# A minibinder for a TetR-type helix-turn-helix protein

The surface covered by the binder lay on an HTH tetR-type domain-containing protein from Alphaproteobacteria. It comprised the N-terminal loop, the charged start of the first helix, and a partly hydrophobic stretch of a later helix with the loop that follows it. Structures and outcomes alike were computed, and no binding was measured.

Target sequence: MARPKTIDREKVLECAEQVVQRSGASALTLDAVARQAGITKGGLQYCFGNKDDLIAALVERWITAFDMQAALHGGPDASPLARARAYVRVCSQIDDATRARMAGMLVTLLQSPRHLQRIRQWYAGWFGLDPATPAGAHPAEQVRIRTLLFAAEGAFFLRSLGFIDMAQAQWDSVFADIQTLLSTPAPAM

Starting binder, 63 residues: EYNLEAVARYAERKIERAEEEGGDPDAADRPEQIRRTLRAFGFSPEQIERVLEMYAERERRRR

Folding the sequences together gives this model.
Amino acid sequence: MARPKTIDREKVLECAEQVVQRSGASALTLDAVARQAGITKGGLQYCFGNKDDLIAALVERWITAFDMQAALHGGPDASPLARARAYVRVCSQIDDATRARMAGMLVTLLQSPRHLQRIRQWYAGWFGLDPATPAGAHPAEQVRIRTLLFAAEGAFFLRSLGFIDMAQAQWDSVFADIQTLLSTPAPAM
Amino acid sequence: EYNLEAVARYAERKIERAEEEGGDPDAADRPEQIRRTLRAFGFSPEQIERVLEMYAERERRRR
């Protein structure tokens, strides 16, 4: 008799993020998300069959957001160096709320082979670790890029996990230094 | 400056991949799929229209 409202898939995912933000990953259930979105659980299940599919959609949403921002900054036919600079820029610009949501889901993602595989695939693409995809950069440039991507990722992870605390100006300076090092020829080894 | 062409290409590949994996079967609405995707990721209406213009131009060249 009652018809479900037209369901905005993106709005549902925003509500799922709010549940994780407020109450952690263990609170992420189809019921909790449906309540947050103001729809029935049946309506939610029409969009997302189960919790695992909902988490997969959240992972895809975070990956897509990052990759679109990186594309926006990288330019057409981005060289490996231009892609690396875009990565570092986007990594530095991720806001506190997004970092907190990602950190709150970390254990859940690490315990799921499906979600971990998707995350590994994404990192492999950016870090040049996928054996099916050539690195595309000269060996010396490849070493510099990979090292500085790990540096940016390390800073991002440590801050996201709350293991370090930096004023915004200090954070900006760290990432500006990484950008400068990316543009500088590799040091003599 | 922002590279809207790179964003457009990414969005198109994302939509194509989702269709191949059993996503939305209505490929005839590709411009609307692109618009919805970019809106979801915070692009302005002006940016979205610029992307749709690039898409239409590429579609004419492919044909």

The starting design had no reliably predicted pose. Each variant was built on and compared with the best design so far, called the baseline. All mutations were in the binder.

## The binder's N-terminus and helix 1

The variant with E1K and L4F scored above the starting design. The binder now adopted a defined pose, in which its Phe4 packed against target Leu72 and its Lys1 only grazed that residue. An aromatic ring is a plausible partner for an exposed leucine, but the effects of the two mutations were not separated. Both were carried forward.

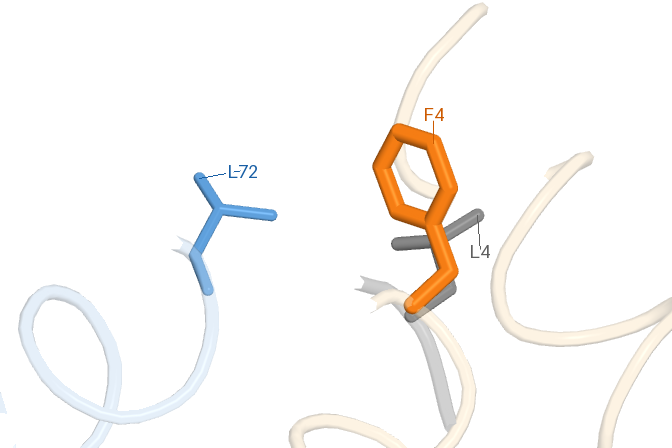
L4F beside target Leu72, with the old side chain in gray, the new one in orange and the target in blue. These views use one predicted model apiece and draw its polar contacts as dashes; a bond that most other predictions lack is treated as absent in the text.

K14Y was predicted to bind more tightly than the baseline. Binder Lys14 had packed against and hydrogen-bonded to target Thr64. Tyrosine kept the packing, extended it to target Glu10 and Glu60, and made its hydrogen bond to Glu10 instead. Binder Arg17 also gained a salt bridge to Glu60. A broad ring with a polar tip probably suited this mixture of carbon surface and charged groups, and Tyr14 joined the baseline.

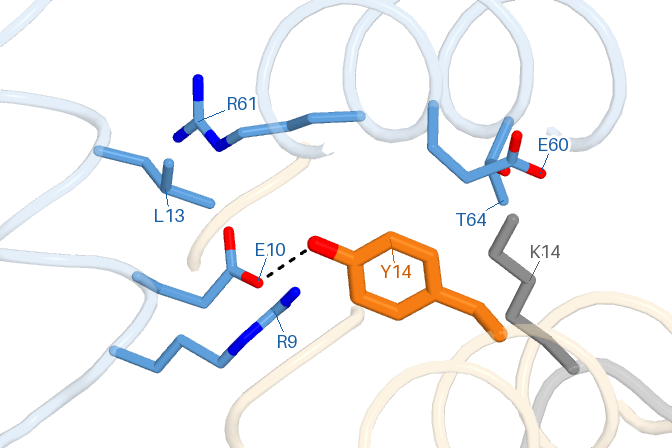
K14Y among target Arg9, Glu10, Leu13, Glu60, Arg61 and Thr64.

Y2F scored level with the baseline. Either ring at this binder loop position lay against target Leu72 and His73, suggesting that the hydroxyl contributed little. Tyr2 was retained.

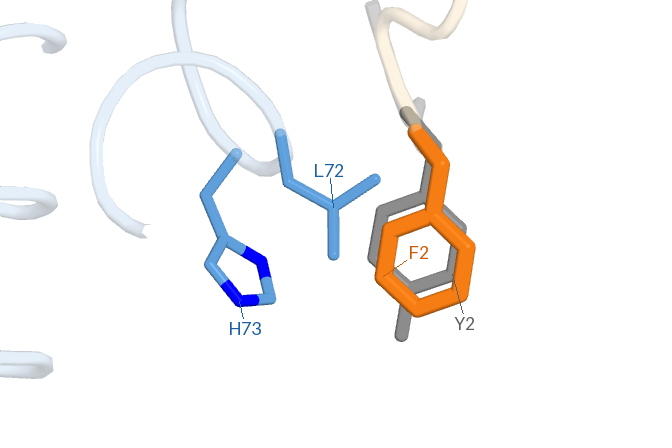
Y2F with target Leu72 and His73.

## The face around target Met68

A18L combined with F41N gave a poorer predicted binder and was not adopted. In the binder's helix 2, Phe41 had spanned target Arg61, Thr64, Ala65 and Met68. The smaller, polar asparagine covered only Ala65 and Met68, with a backbone hydrogen bond to target Gln69. In helix 1, binder Leu18 replaced the alanine's packing on target Arg9 with a backbone hydrogen bond. Either mutation could have caused the decline.

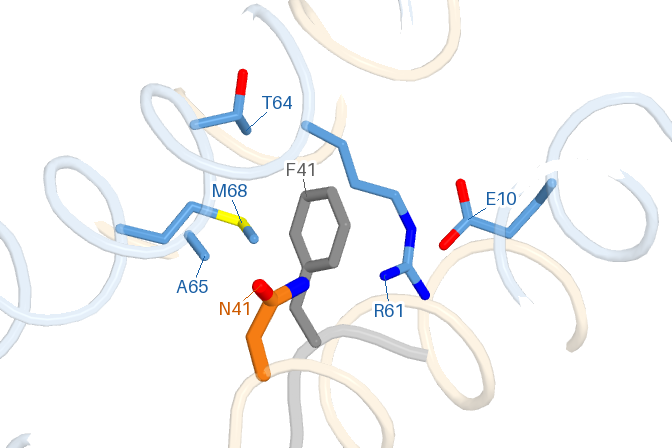
F41N with target Glu10, Arg61, Thr64, Ala65 and Met68.

F41V alone left predicted binding about the same. Valine reached only target Ala65, while binder Phe43 gained packing on target Leu72, which may have compensated. The wide footprint of Phe41 was therefore dispensable in this baseline, although the residue stayed in place.

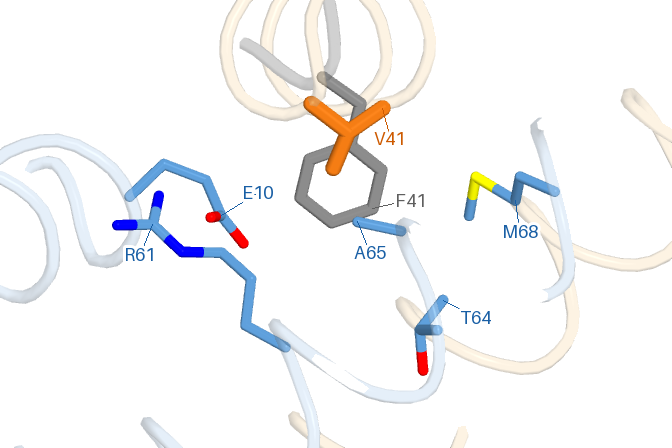
F41V with target Glu10, Arg61, Thr64, Ala65 and Met68.

R9L was neither superior nor inferior by the score. Binder Arg9, in helix 1, had only brushed target Pro76, and leucine made no lasting contact, as might be expected at the edge of an interface. The arginine was kept.

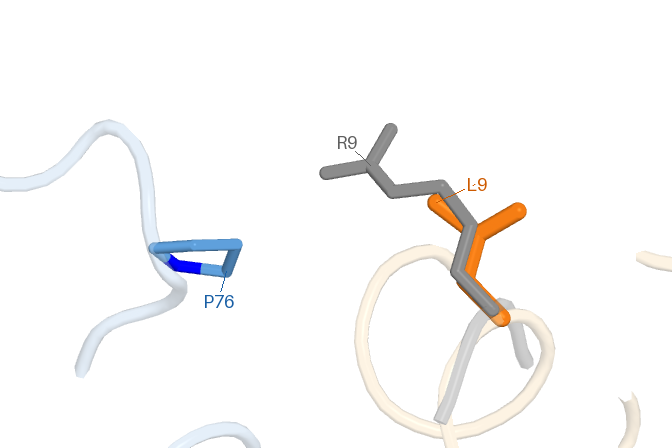
Binder mutation R9L near target Pro76.

V7Q scored far below the baseline and was discarded. Binder Val7, also in helix 1, had nestled against target Ala71 and Leu72, whereas with glutamine no dependable pose was found. A longer, polar side chain probably could not sit on this hydrophobic patch without burying an amide that lacked hydrogen-bonding partners.

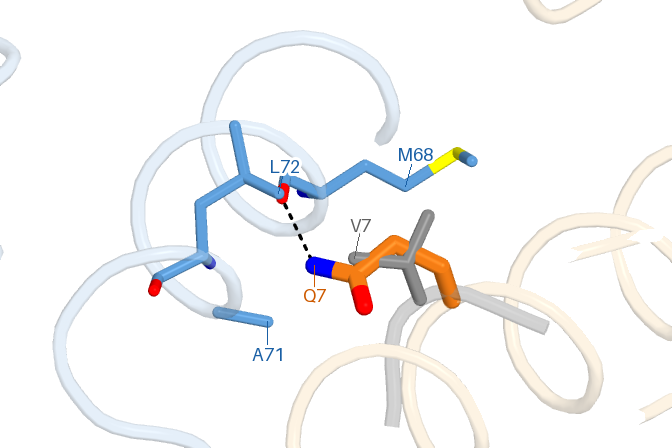
V7Q with target Met68, Ala71 and Leu72.

## The binder's first loop and flanking helices

D24Y was predicted to bind far more tightly and became the baseline. Binder Asp24, in the loop after helix 1, had packed against and hydrogen-bonded to target Tyr46. Tyr24 instead lay against target Glu10 and formed a backbone hydrogen bond with target Asp8. Removing a negative charge near these acidic residues, and supplying a ring for packing, may have let the loop settle there.

The effect extended along the interface. Binder Val7 traded target Ala71 for Met68, binder Ala11 also met Met68, and binder Phe41 gained a backbone hydrogen bond to target Gln69.

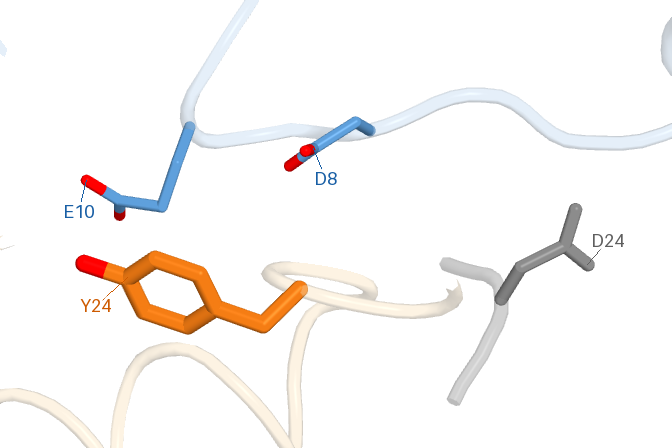
D24Y with target Asp8 and Glu10, the old binder overlaid on the new pose.

The combination of Y10A, Y24F, P25N and A40S was superior by the score. In helix 1, binder Tyr10 had covered target Asp67, Met68, Ala71 and Pro76, while alanine touched only Met68. Binder Phe24 preserved the tyrosine's contacts, so these did not require the hydroxyl. Binder Asn25 kept the proline's packing on target Asp8 but not on Thr6. In helix 2, binder Ser40 hydrogen-bonded to target Arg61, which the alanine had scarcely reached.

The gain came even though binder Arg36 lost a salt bridge to target Asp8 and binder Asp26 approached that like charge. No single mutation could be credited, and all four were carried forward.

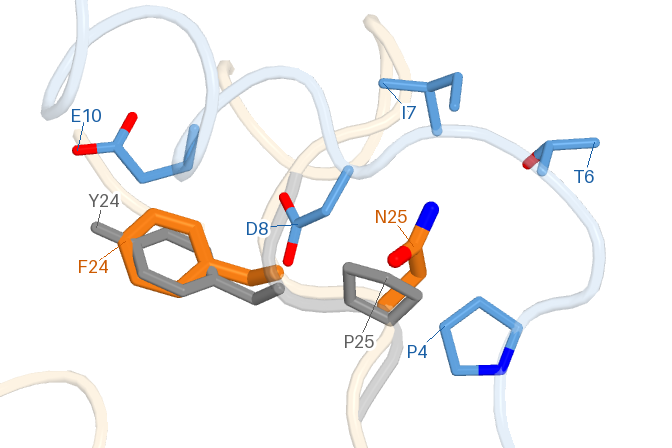
P25N and Y24F with target Pro4, Thr6, Ile7, Asp8 and Glu10.

## Helix 1 and its surroundings

A10F was inferior by the score, so binder Ala10 remained. Phenylalanine recovered the earlier tyrosine's contacts with target Asp67, Met68, Ala71 and Pro76, but the pose shifted. Binder Ala11 left target Met68, binder Tyr14 lost its hydrogen bond to target Arg61, and binder Glu21 stopped packing on target Arg9. The ring's bulk apparently displaced the helix, costing more than its added contacts returned.

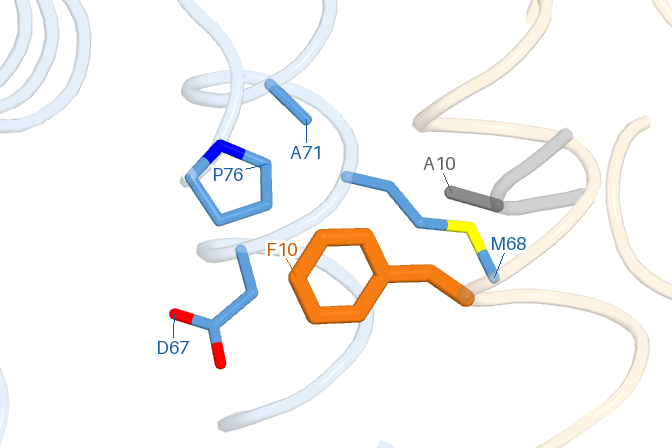
A10F with target Asp67, Met68, Ala71 and Pro76.

Together, A6R, R9L, A18K and N25H were predicted to bind far more weakly and were dropped. Binder Arg6 hydrogen-bonded to the backbone of target Gly75 and Pro76, which alanine had only skimmed. Binder Lys18 packed on target Arg9, bringing two basic side chains together, and binder Leu9 stayed clear of the target. Binder His25 gave up the asparagine's packing on target Asp8.

Binder Glu21 and Gly22 also lost, respectively, their packing and backbone hydrogen bond with target Arg9, and the bond from binder Tyr14 to target Arg61 disappeared. These losses may have outweighed the new contacts, though the responsible mutation was not identified.

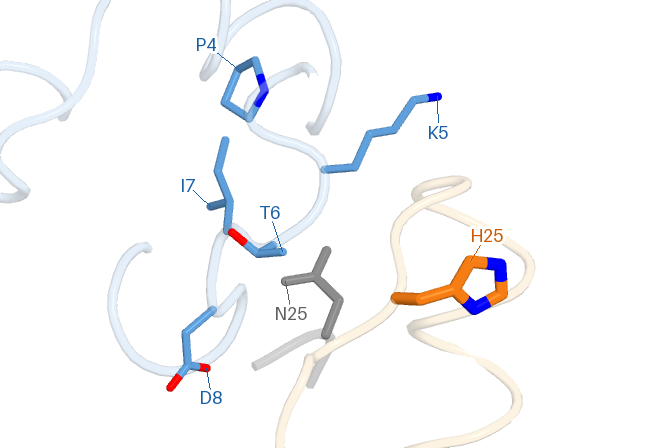
N25H beside target Pro4, Lys5, Thr6, Ile7 and Asp8.

A variant carrying A11M, Y14H, N25R and F41Y scored below the baseline and was set aside. Binder Met11 and Tyr41 reproduced the contacts of the residues they replaced. Binder His14 kept the hydrogen bond to target Glu10 and packed on Thr64 and Met68, but made no bond to Arg61. Binder Arg25 moved from target Asp8 to Thr6, while binder Gly22 and Phe24 lost their hold on target Arg9, Asp8 and Glu10. Loosening of this loop was a plausible cause, but could not be assigned to one mutation.

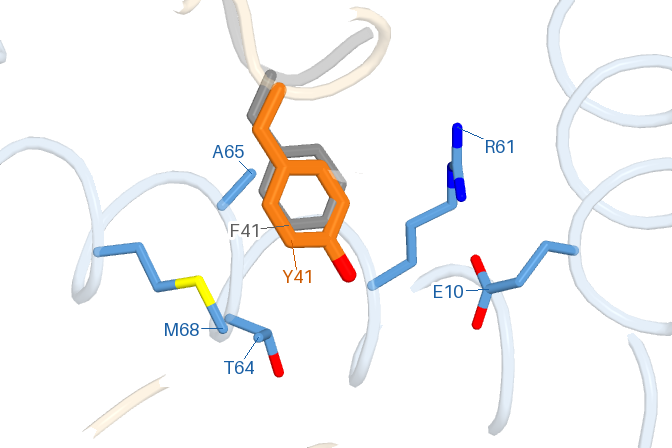
F41Y with target Glu10, Arg61, Thr64, Ala65 and Met68.

R9M gave a poorer predicted binder and was not kept. Neither arginine nor methionine at binder position 9 made steady contact with the target, and leucine had been neutral in an earlier baseline, so local contacts did not explain the result. Elsewhere, the hydrogen bonds from binder Tyr14 to target Arg61 and from binder Gly22 to target Arg9 were again lost.

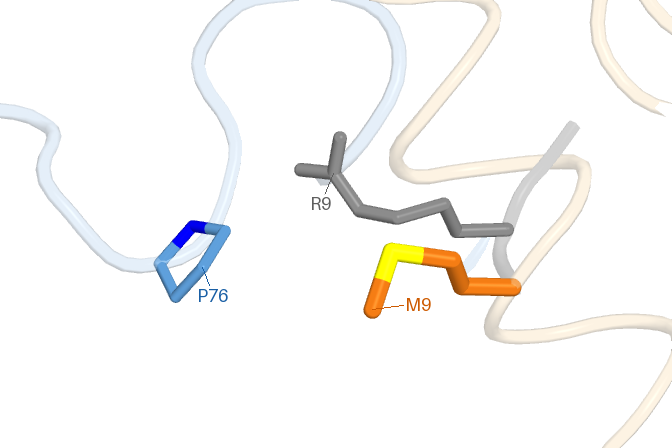
Binder mutation R9M near target Pro76.

## The loop contacts and helices 2 and 3

With F24M, the design was predicted to bind more weakly, and binder Phe24 was retained. Methionine lost both the packing on target Glu10 and the backbone hydrogen bond to target Asp8, making only glancing contact with target Ile7 and Arg9. The neighboring bond between binder Gly22 and target Arg9 also broke. Since tyrosine and phenylalanine had both held this site, a rigid ring seemed to position the loop better than a flexible hydrophobic chain.

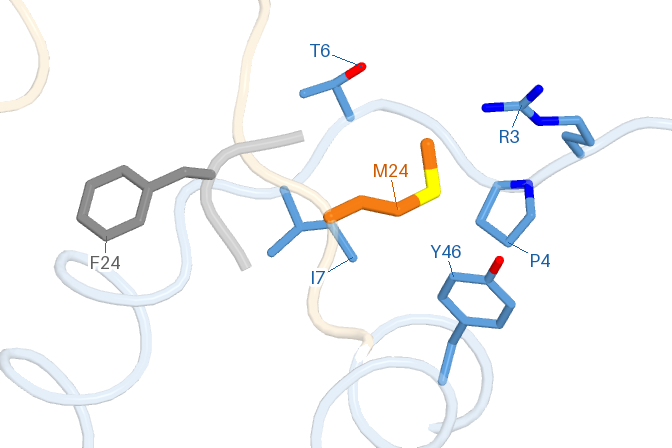
F24M with target Arg3, Pro4, Thr6, Ile7 and Tyr46, the old binder overlaid on the new pose.

I48T with M54A was inferior by the score and was not taken forward. Both positions lay in the binder's helix 3, without sustained target contact before or after mutation. Even so, binder Val7 moved from target Met68 to Ala71, and binder Tyr14 switched its hydrogen bond from target Arg61 to Arg9. Shrinking two hydrophobic side chains may have altered the packing of the binder's own helices, though the contacts did not establish this.

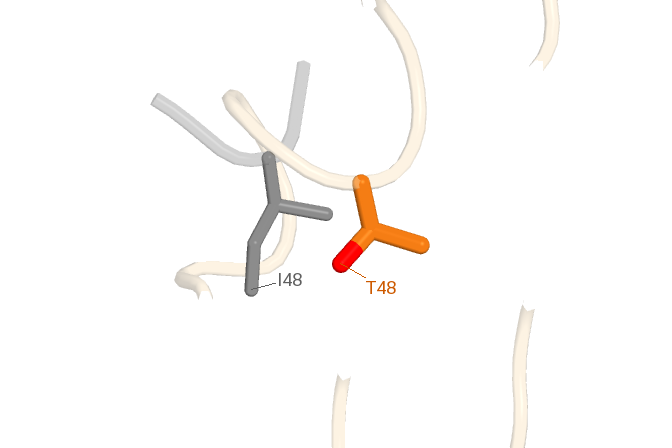
I48T, with no target residue near enough to be drawn.

The set of Y2F, R17V, G22S and F41V scored far below the baseline and was rejected. Binder Phe2 still packed on target Leu72 and His73, and binder position 17 had no steady contact with either side chain. Binder Ser22 lost the glycine's backbone hydrogen bond to target Arg9, binder Val41 reached only target Ala65, and the pose shifted. Glycine permits backbone angles that serine disfavors, making G22S a plausible cause. However, it was never tested alone, and Y2F and F41V had been neutral only in an earlier baseline.

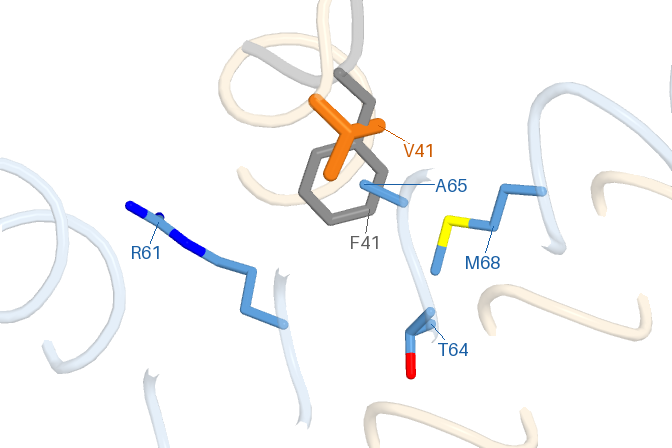
F41V with target Arg61, Thr64, Ala65 and Met68.

## The complete interface

The best design came from the ninth variant and carried E1K, L4F, Y10A, K14Y, D24F, P25N and A40S relative to the start. It scored far above the starting design, and its interface was predicted with confidence.

Final binder: KYNFEAVARAAERYIERAEEEGGFNDAADRPEQIRRTLRSFGFSPEQIERVLEMYAERERRRR

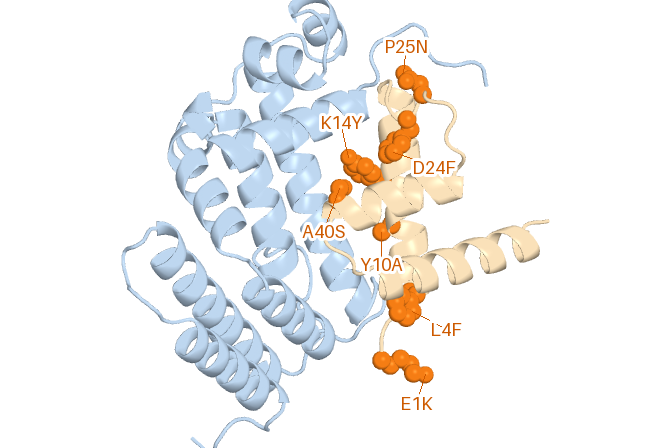
The whole final complex, with the target in pale blue, the binder in pale orange and side chains that differ from the start as orange spheres.

On the hydrophobic patch around target Met68 and Leu72, the predictions favored compact, nonpolar residues in helix 1, notably binder Val7 and Ala10. Binder Tyr2, Phe4, Phe41 and Phe43 surrounded this patch with rings, although phenylalanine at position 2 and valine at position 41 were each tolerated in an earlier baseline.

On the charged surface, the predictions favored aromatic rings against target Glu10: tyrosine at binder position 14, which also hydrogen-bonded to target Arg61, and phenylalanine or tyrosine at position 24. The best design added polar contacts from binder Ser40 to target Arg61, from binder Arg36 to target Glu14, and from binder Glu21 and Gly22 to target Arg9, none of them tested in isolation.

The predictions disfavored glutamine at binder position 7, a bulky ring at 10, and aspartate or methionine at 24. They also argued against treating positions outside the interface as freely changeable, or accepting new contacts at the cost of those with target Asp8, Arg9 and Arg61.